# Designing a minibinder against a bacterial ABC transporter ATP-binding protein

Target, a bacterial ABC transporter ATP-binding protein: MVEVRDVRYRYPGGDGFELHVPSLTIEAGRRVACVGASGCGKTTLVNVISGVLVPERGQVKLCGLNLGSMSDAERRSLRLRSVGMVFQEFELLDYLSAMENILLPFHIGSQRAGSAQRARARELAGTLGVAGLLARRPRKLSQGERQRVSVCRALVTGPSIVIADEPTGSLDPQNAAGVIDLLIEATSRAGAALFVVTHDHAMLDRFEQVVRMDAGRRTET

Starting minibinder: MEEIFEKLLDIIRNYDKGSDEEYEEKLKKIFKKIKKYKKKNDDSSDDKEKKYLQIIEYYFDIR

Modelled complex:
């Protein structure tokens, strides 16, 4: 669950861009799309609601906790356990195996991967059809296999919400639909909310709520 | 930059060796190097390096 109230953020030394979000609510288990043109602040919004960036004004709550009252370390800990992230183009670290990519949130976070975390990763990989590929590096995986490994990484910590940043970026419409369906199925099975930020208007009917952004402003309807 | 990433990955792959303090100290040192590299090469980094840095920054907050 995410609650945003009157948030304003401006990058230091930026080009005058300011993100302004009067109100945004993402309820537990819901599928939400955020649409806007390239450069309108979608990635900035993702970073604000995940606690990577601290807004100049306003309030952000993540899983009922006010990010503004937290230290950098506290926000990182909450982010790592509560937010699953699917990066643009389903990016993986090519130097790591599929399993190592899936476990990455544990290796960099405060909780190292032990036998329980490895078992969780294998279970997710089985559900997503990549259990036999865990020793492979990403360059040895098909596009669909890389997508599924990236989703495993997003879900491995048991997050309350998965955020996907431009998951259909340069894909053709058929592949884009398949990606959105993958995200919806995987997050629904896990009981997590899904927040997709995109400039692509073609898949919006798949979401329960659509938020529009316009030149660094969010226009709520 | 590849050498820095390979050192980071070696630290991650050996996360269960040594104490938690030793692991955290190694991470702290390599993140300082990554932060320096990012500052010097922010506009000249190739696209793949930028994507890897985004993943690392998200998890560790090394802006």
């Amino acid at each position: 669950m995410v609650e945003v109230r009157d948030v304003r953020y401006r990058y230091p030394g930026g080009d005058g861009f300011e993100l302004h979000v009067p109100s945004l609510t993402i309820e537990a288990g819901r599928r939400v799309a955020c649409v806007g043109a390239s450069g309108c602040g979608k990635t900035t919004l993702v970073n604000v609601i995940s606690g990577v960036l601290v807004p100049e004004r306003g309030q952000v709550k993540l899983c009922g906790l006010n990010l503004g009252s937290m230290s950098d370390a506290e926000r990182r800990s909450l982010r790592l356990r509560s937010v699953g992230m699917v990066f643009q183009e389903f990016e993986l670290l090519d130097y790591l195996s599929a399993m190592e990519n899936i476990l990455l949130p544990f290796h960099i976070g405060s909780q190292r991967a032990g036998s329980a975390q490895r078992a969780r990763a294998r279970e997710l990989a089985g559900t997503l059809g990549v259990a036999g590929l865990l020793a492979r590096r990403p360059r040895k995986l098909s596009q669909g296999e890389r997508q599924r490994v990236s989703v495993c990484r997003a879900l491995v910590t048991g997050p309350s919400i998965v955020i996907a940043d431009e998951p259909t970026g340069s894909l053709d419409p058929q592949n884009a639909a398949g990606v959105i369906d993958l995200l919806i199925e995987a997050t629904s099975r896990a009981g997590a909310a899904l927040f997709v930020v995109t400039h692509d208007h073609a898949m919006l009917d798949r979401f329960e709520q659509v938020v529009r952004m316009d030149a660094g402003r969010r226009t709520e309807t | 930059m590849e050498e820095i990433f390979e050192k980071l990955l070696d630290i991650i792959r050996n996360y269960d060796k040594g104490s938690d303090e030793e692991y955290e100290e190694k991470l702290k040192k390599i993140f300082k190097k990554i932060k320096k590299y990012k500052k010097k090469n922010d506009d000249s980094s190739d696209d793949k390096e930028k994507k890897y840095l985004q993943i690392i920054e998200y998890y560790f907050d090394i802006r």

All structures and binding effects here were predicted by computer, and none were measured.

## Y15→A and Q54→K

We begin with binder Y15, which lay against target H107, R112 and A113 and hydrogen-bonded to R118, and Q54, which grazed target F87. With alanine and lysine in their places, the modelled interface was essentially unchanged. A15 kept a backbone hydrogen bond to target R112, and K54 paired with target D165. The starting design remained the template, our best design so far.

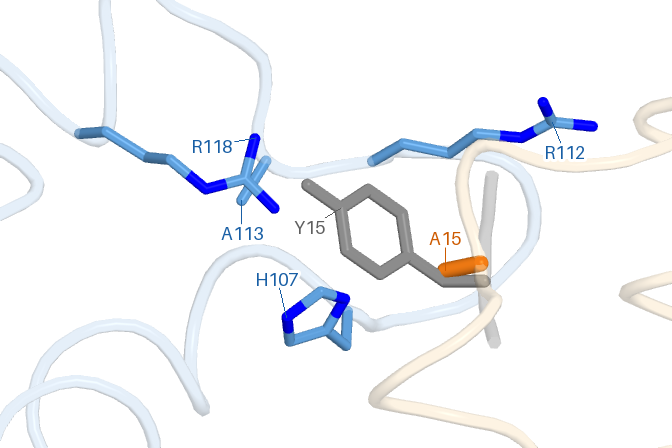
Y15→A beside target H107, R112, A113 and R118, with the old side chain gray, the new one orange and target residues blue. Only one of the repeated predictions is pictured each time, with dashes for its possible hydrogen bonds; the text follows the consensus of the predictions, so the two can differ.

## E2→D, Y59→F and F60→Y

Binder E2 touched target Y95, F60 touched I108, and Y59 sat in a hydrophobic patch of target L80, F87, L104, P105 and I108. Replacing them made no real difference to the modelled interface, so the template stayed. D2 lost contact and Y60 met target R76. F59 covered the same patch, suggesting that the tyrosine hydroxyl was dispensable.

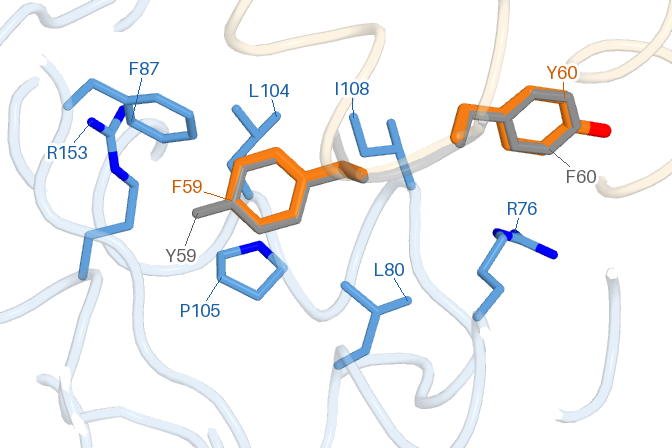
Y59→F and F60→Y near target R76, L80, F87, L104, P105 and I108.

## K51→R and Y59→R

Here arginine replaced both binder K51, which formed a salt bridge with target E89, and Y59 in the hydrophobic patch. The modelled interface deteriorated sharply, and the binder could no longer be placed reliably. Burying a charge among nonpolar side chains at position 59 was the likelier cause.

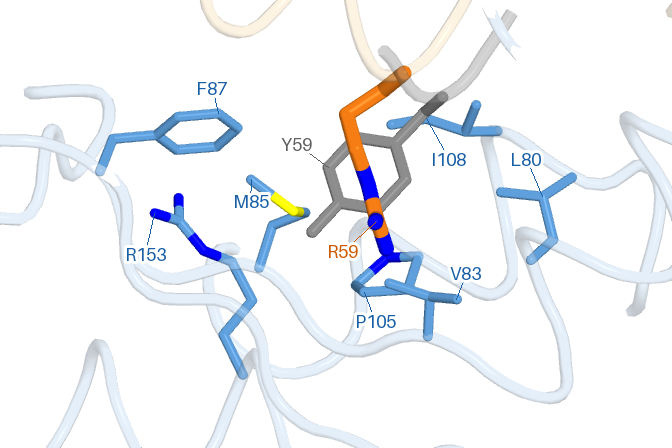
Y59→R among target L80, F87, P105 and I108.

## L9→V, Y52→H and F60→Y

Binder L9 rested on target Y95 and L96, Y52 lay along target L93, D94 and Y95, and F60 touched target I108. This variant improved the modelled interface and became the template. V9 kept its partners, Y60 met target R76, and H52 hydrogen-bonded to target E91 and the L92 backbone. A smaller polar ring may suit this acidic loop, although no replacement was tested alone.

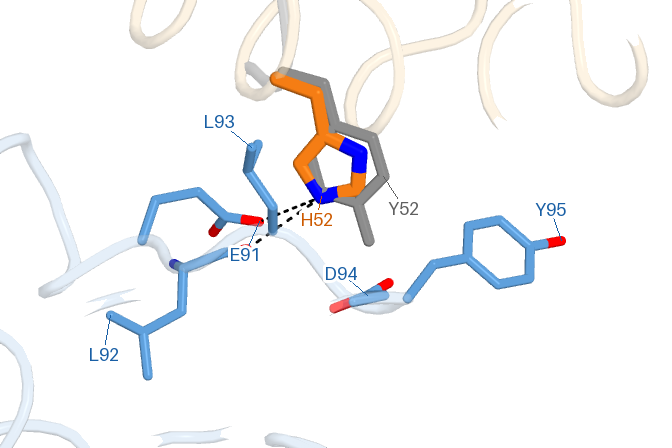
Y52→H along the target loop from E91 to Y95.

## R13→P, Y15→K and Q54→Y

Binder R13 formed a salt bridge with target E100, Y15 rested on target H107 and R118, and Q54 on target F87. The modelled interface deteriorated badly. Y54 gained a hydrogen bond to target N47, but P13 lost the salt bridge and K15 made no lasting contact. Proline, lacking a backbone NH, may also have disturbed the first helix.

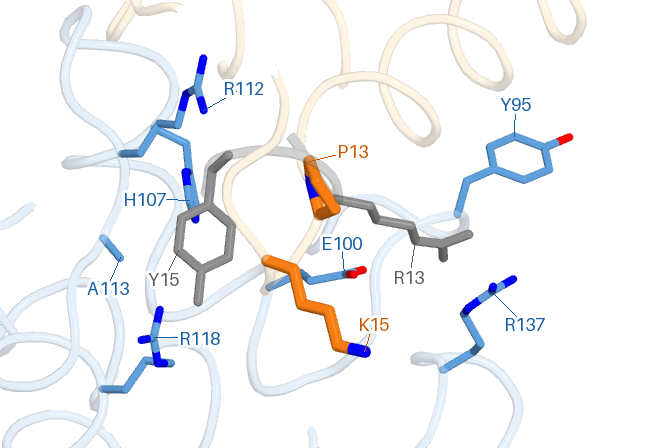
R13→P and Y15→K near target Y95, E100, H107, R112 and R118.

## L8→F and Y58→W

Now consider binder L8, which brushed target I108, and Y58, which lay on target V52, R79, M85 and F87. Enlarging both improved the modelled interface, giving a new template. F8 made only light contacts, whereas W58 kept that packing, extended it to target S50 and V83, and hydrogen-bonded to S50. The broader indole probably filled this site better, though the two replacements came together.

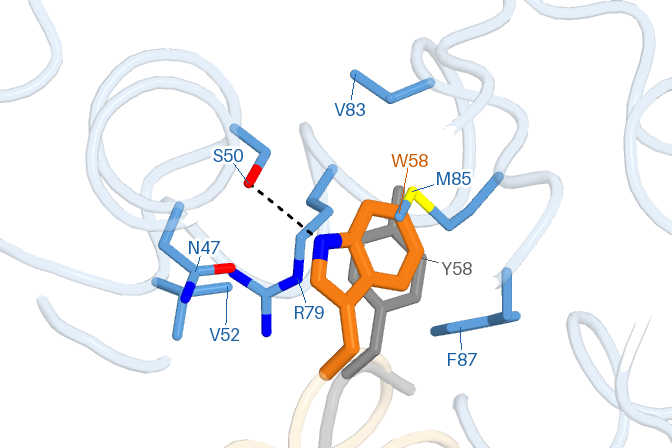
Y58→W against target S50, V52, R79, V83, M85 and F87.

## D20→P, Y59→L and R63→Q

Binder D20 paired with target R112, Y59 occupied the hydrophobic patch, and R63 leaned on target V52 and L53. In this variant the modelled interface deteriorated. P20 and Q63 only skimmed their neighbours, while L59 lost target F87 and a backbone hydrogen bond to R79. Leucine may be too small to span the patch.

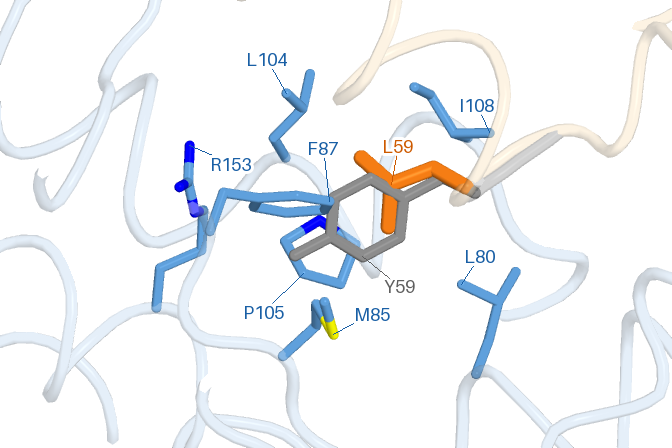
Y59→L among target L80, F87, L104, P105 and I108.

## D20→Q and E24→I

These replacements removed two acids from the binder's second helix: D20, paired with target R112, and E24, just reaching target S110. The modelled interface deteriorated. Q20 hydrogen-bonded to both target residues and I24 settled against S110, so the local contacts offered no clear explanation. Farther away, binder H52 lost its hydrogen bond to target E91.

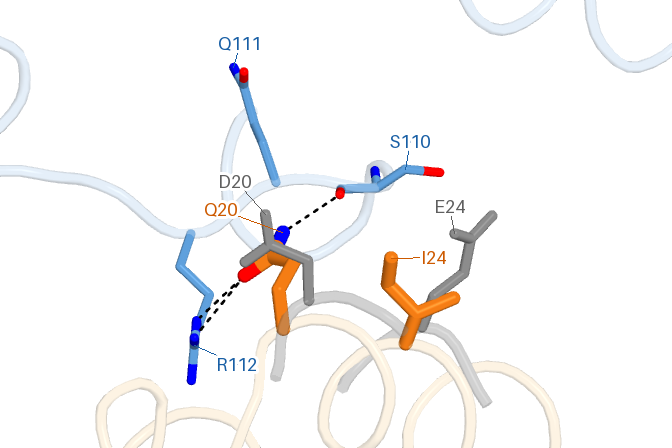
D20→Q and E24→I beside target S110, Q111 and R112.

## K48→R and R63→D

Binder K48 bridged target E91 and D94, while R63 rested on target V52 and L53. Replacing this pair made the modelled interface deteriorate. R48 held only target D94, and binder H52 again lost its bond to target E91. D63 sat near target D72, where like charges probably repelled.

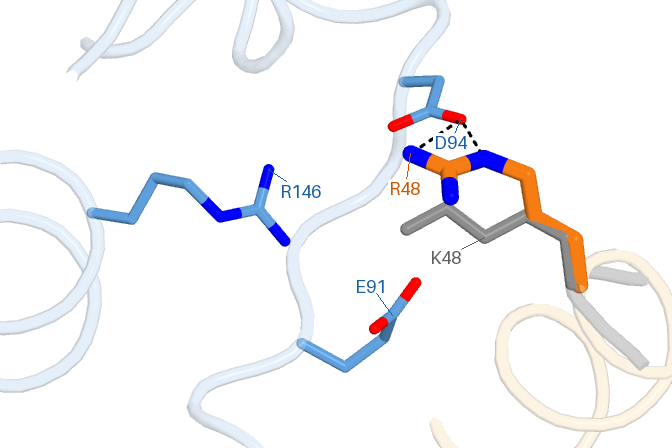
K48→R near target E91, D94 and R146.

## Y15→K, K48→R and D61→W

Binder Y15 lay on target H107, R112 and A113, K48 bridged target E91 and D94, and D61 sat near the like-charged target D72. The result was a deterioration of the modelled interface. K15 hydrogen-bonded to the target backbone around H107, R48 held only D94, and W61 made glancing contacts. No single culprit stood out.

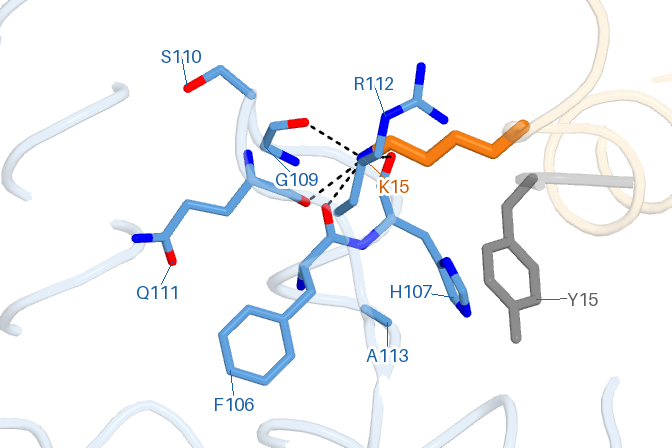
Y15→K beside the target stretch from F106 to A113.

## K48→R, I56→L and D61→P

Binder K48, between target E91 and D94, was now replaced along with I56, which had no stable contact, and D61, near target D72. The modelled interface improved, and all three replacements entered the template. R48 paired with both acids, L56 brushed target L93 and Y95, and P61 nestled against target V52 and R79. Binder E24 also paired with target R76. Since K48→R had appeared in two poorer variants, its companions may have mattered more, with proline perhaps removing a repulsion and shaping the tail.

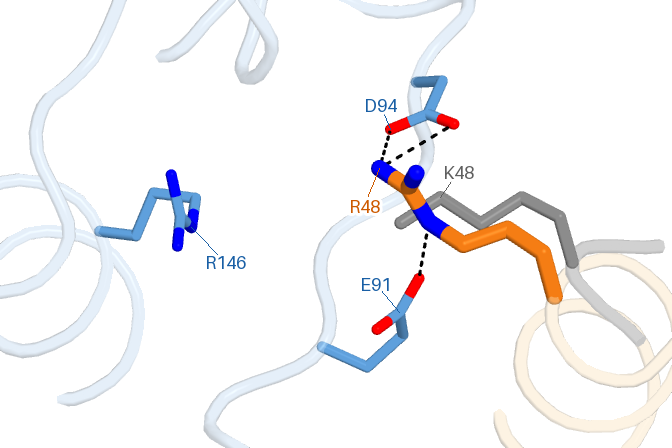
K48→R with target E91, D94 and R146.

## E2→K and E49→H

Neither binder E2 nor E49 had a persistent target contact in this template. Their replacement made the modelled interface deteriorate. K2 touched target Y95 and H49 stayed clear. The effect may have been indirect, since binder M1 and F8 left target Y95 and binder R48 lost target E91.

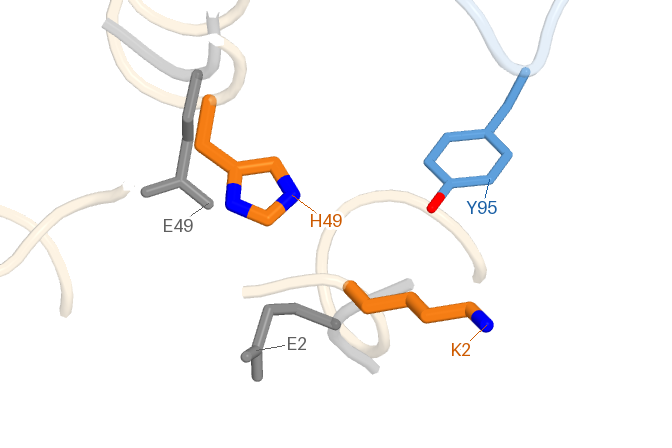
E2→K and E49→H, shown with target Y95.

## Y15→A and K51→R

Binder Y15 touched target H107, A113 and R118, and K51 paired with target E89. The modelled interface held level, and the template was retained. A15 kept the backbone bond to target R112, while R51 moved its salt bridge to target E91. This tolerance of arginine pointed again to Y59→R as the earlier problem.

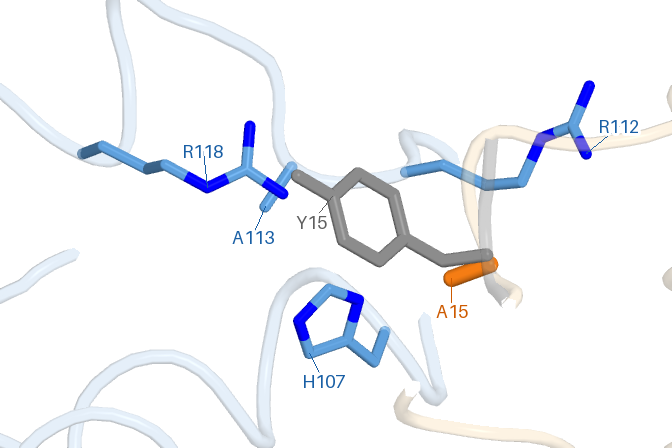
Y15→A beside target H107, R112, A113 and R118.

## M1→L, F8→L and K51→E

Binder M1 and F8 both leaned on target Y95, and K51 paired with target E89. A large deterioration of the modelled interface followed. Neither leucine held Y95, and binder H52 lost contact with target E91. E51 put a negative charge beside that same glutamate, probably repelling it.

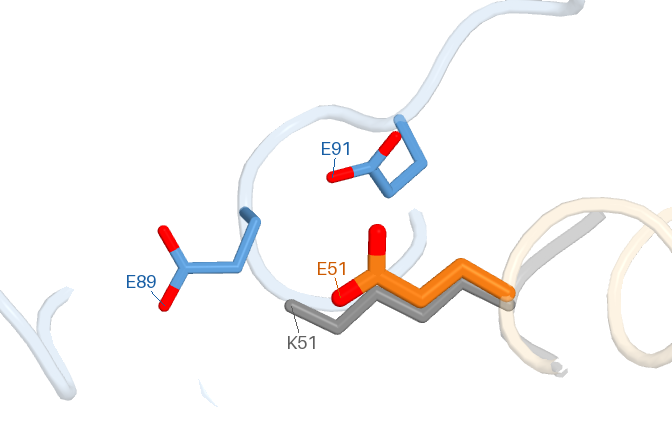
K51→E facing target E89 and E91.

## F8→L, L56→V and R63→M

Binder F8 touched target Y95, L56 grazed target L93 and Y95, and R63 now bonded to target D72 and the V52 backbone. Here the modelled interface deteriorated steeply. V56 rested on target L93, but M63 lost both bonds, L8 lost contact and binder H52 left target E91. F8→L was shared with the previous variant, hinting that the ring mattered.

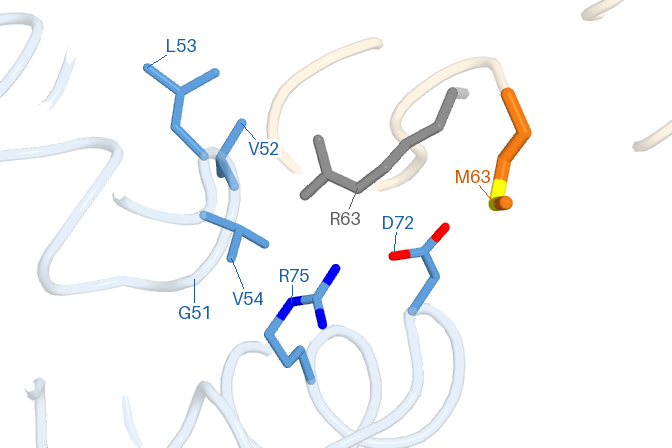
R63→M near target V52, D72 and R75.

## L56→M, Y59→I and Y60→F

Binder L56 skimmed target L93 and Y95, Y59 filled the hydrophobic patch, and Y60 touched target R76 and I108. The modelled interface deteriorated severely, leaving no trustworthy binding geometry. Phenylalanine had served at position 60 in the starting design, so suspicion fell mainly on losing the ring at 59.

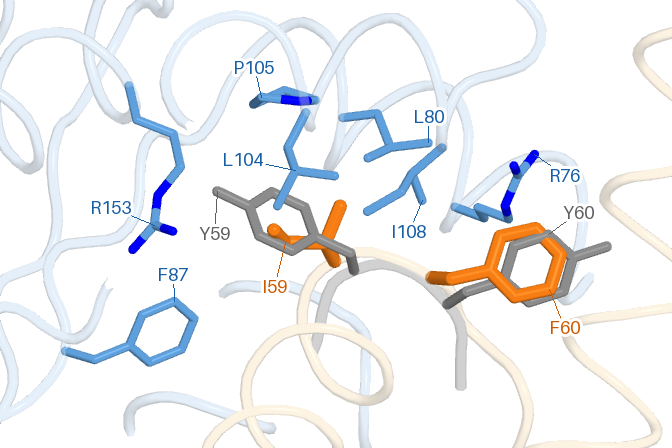
Y59→I and Y60→F near target R76, L80, F87, L104, P105 and I108.

## F5→M, D20→M and R63→Q

Binder F5 lay on target Y95, D20 paired with target R112, and R63 with target D72. The modelled interface stayed about the same, as did the template. M5 kept Y95, M20 lay along target S110 and R112, and Q63 scarcely reached D72. Apparently neither salt bridge was essential.

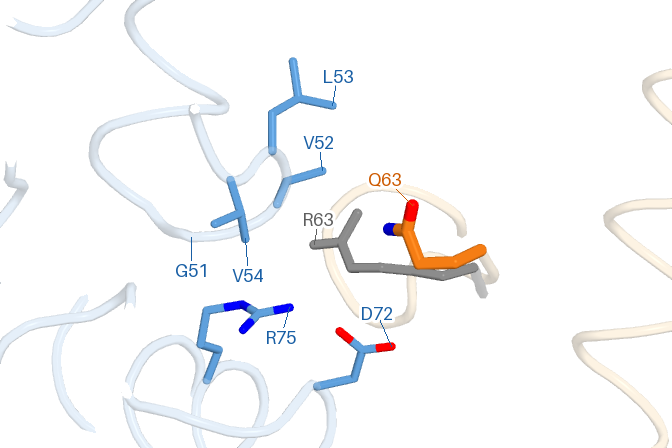
R63→Q near target V52, D72 and R75.

## The resulting design

The best design carried L8→F, L9→V, K48→R, Y52→H, I56→L, Y58→W, F60→Y and D61→P. Its modelled interface was confidently predicted and greatly improved over the start.

Final sequence: MEEIFEKFVDIIRNYDKGSDEEYEEKLKKIFKKIKKYKKKNDDSSDDREKKHLQILEWYYPIR

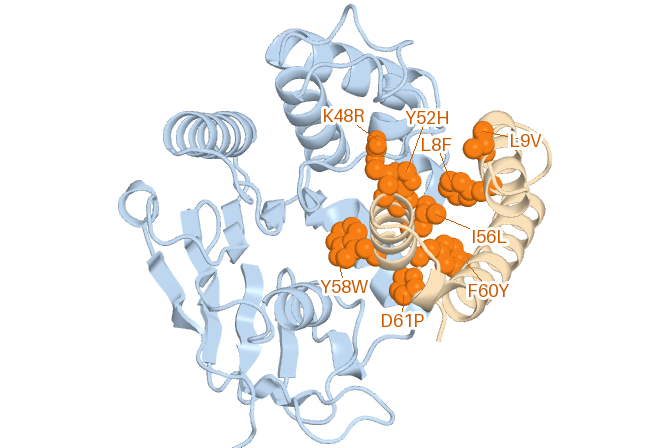
The whole final complex, with the target pale blue, the binder pale orange and side chains that differ from the start as orange spheres.

## What this target wants

Because replacements came in groups, these preferences are inferences. The predictions favored two aromatic anchors on the binder's third helix: tryptophan at 58, over target S50, V52, M85 and F87, and tyrosine or phenylalanine at 59, in the patch from target L80 to I108. Every variant with a nonaromatic residue at 59 fared worse.

Facing target E89, E91 and D94, they favored basic residues at binder positions 48 and 51 and histidine at 52. Around target Y95 and L96, they favored nonpolar side chains at binder 5, 8 and 9, particularly phenylalanine at 8, with R13 reaching target E100. Proline suited the binder's tail at 61, while alanine at 15, methionine at 20 and glutamine at 63 were tolerated.

The predictions argued against a buried charge at binder 59, acids at 51 or 63 facing the target's own acids, and proline at 13 in the first helix.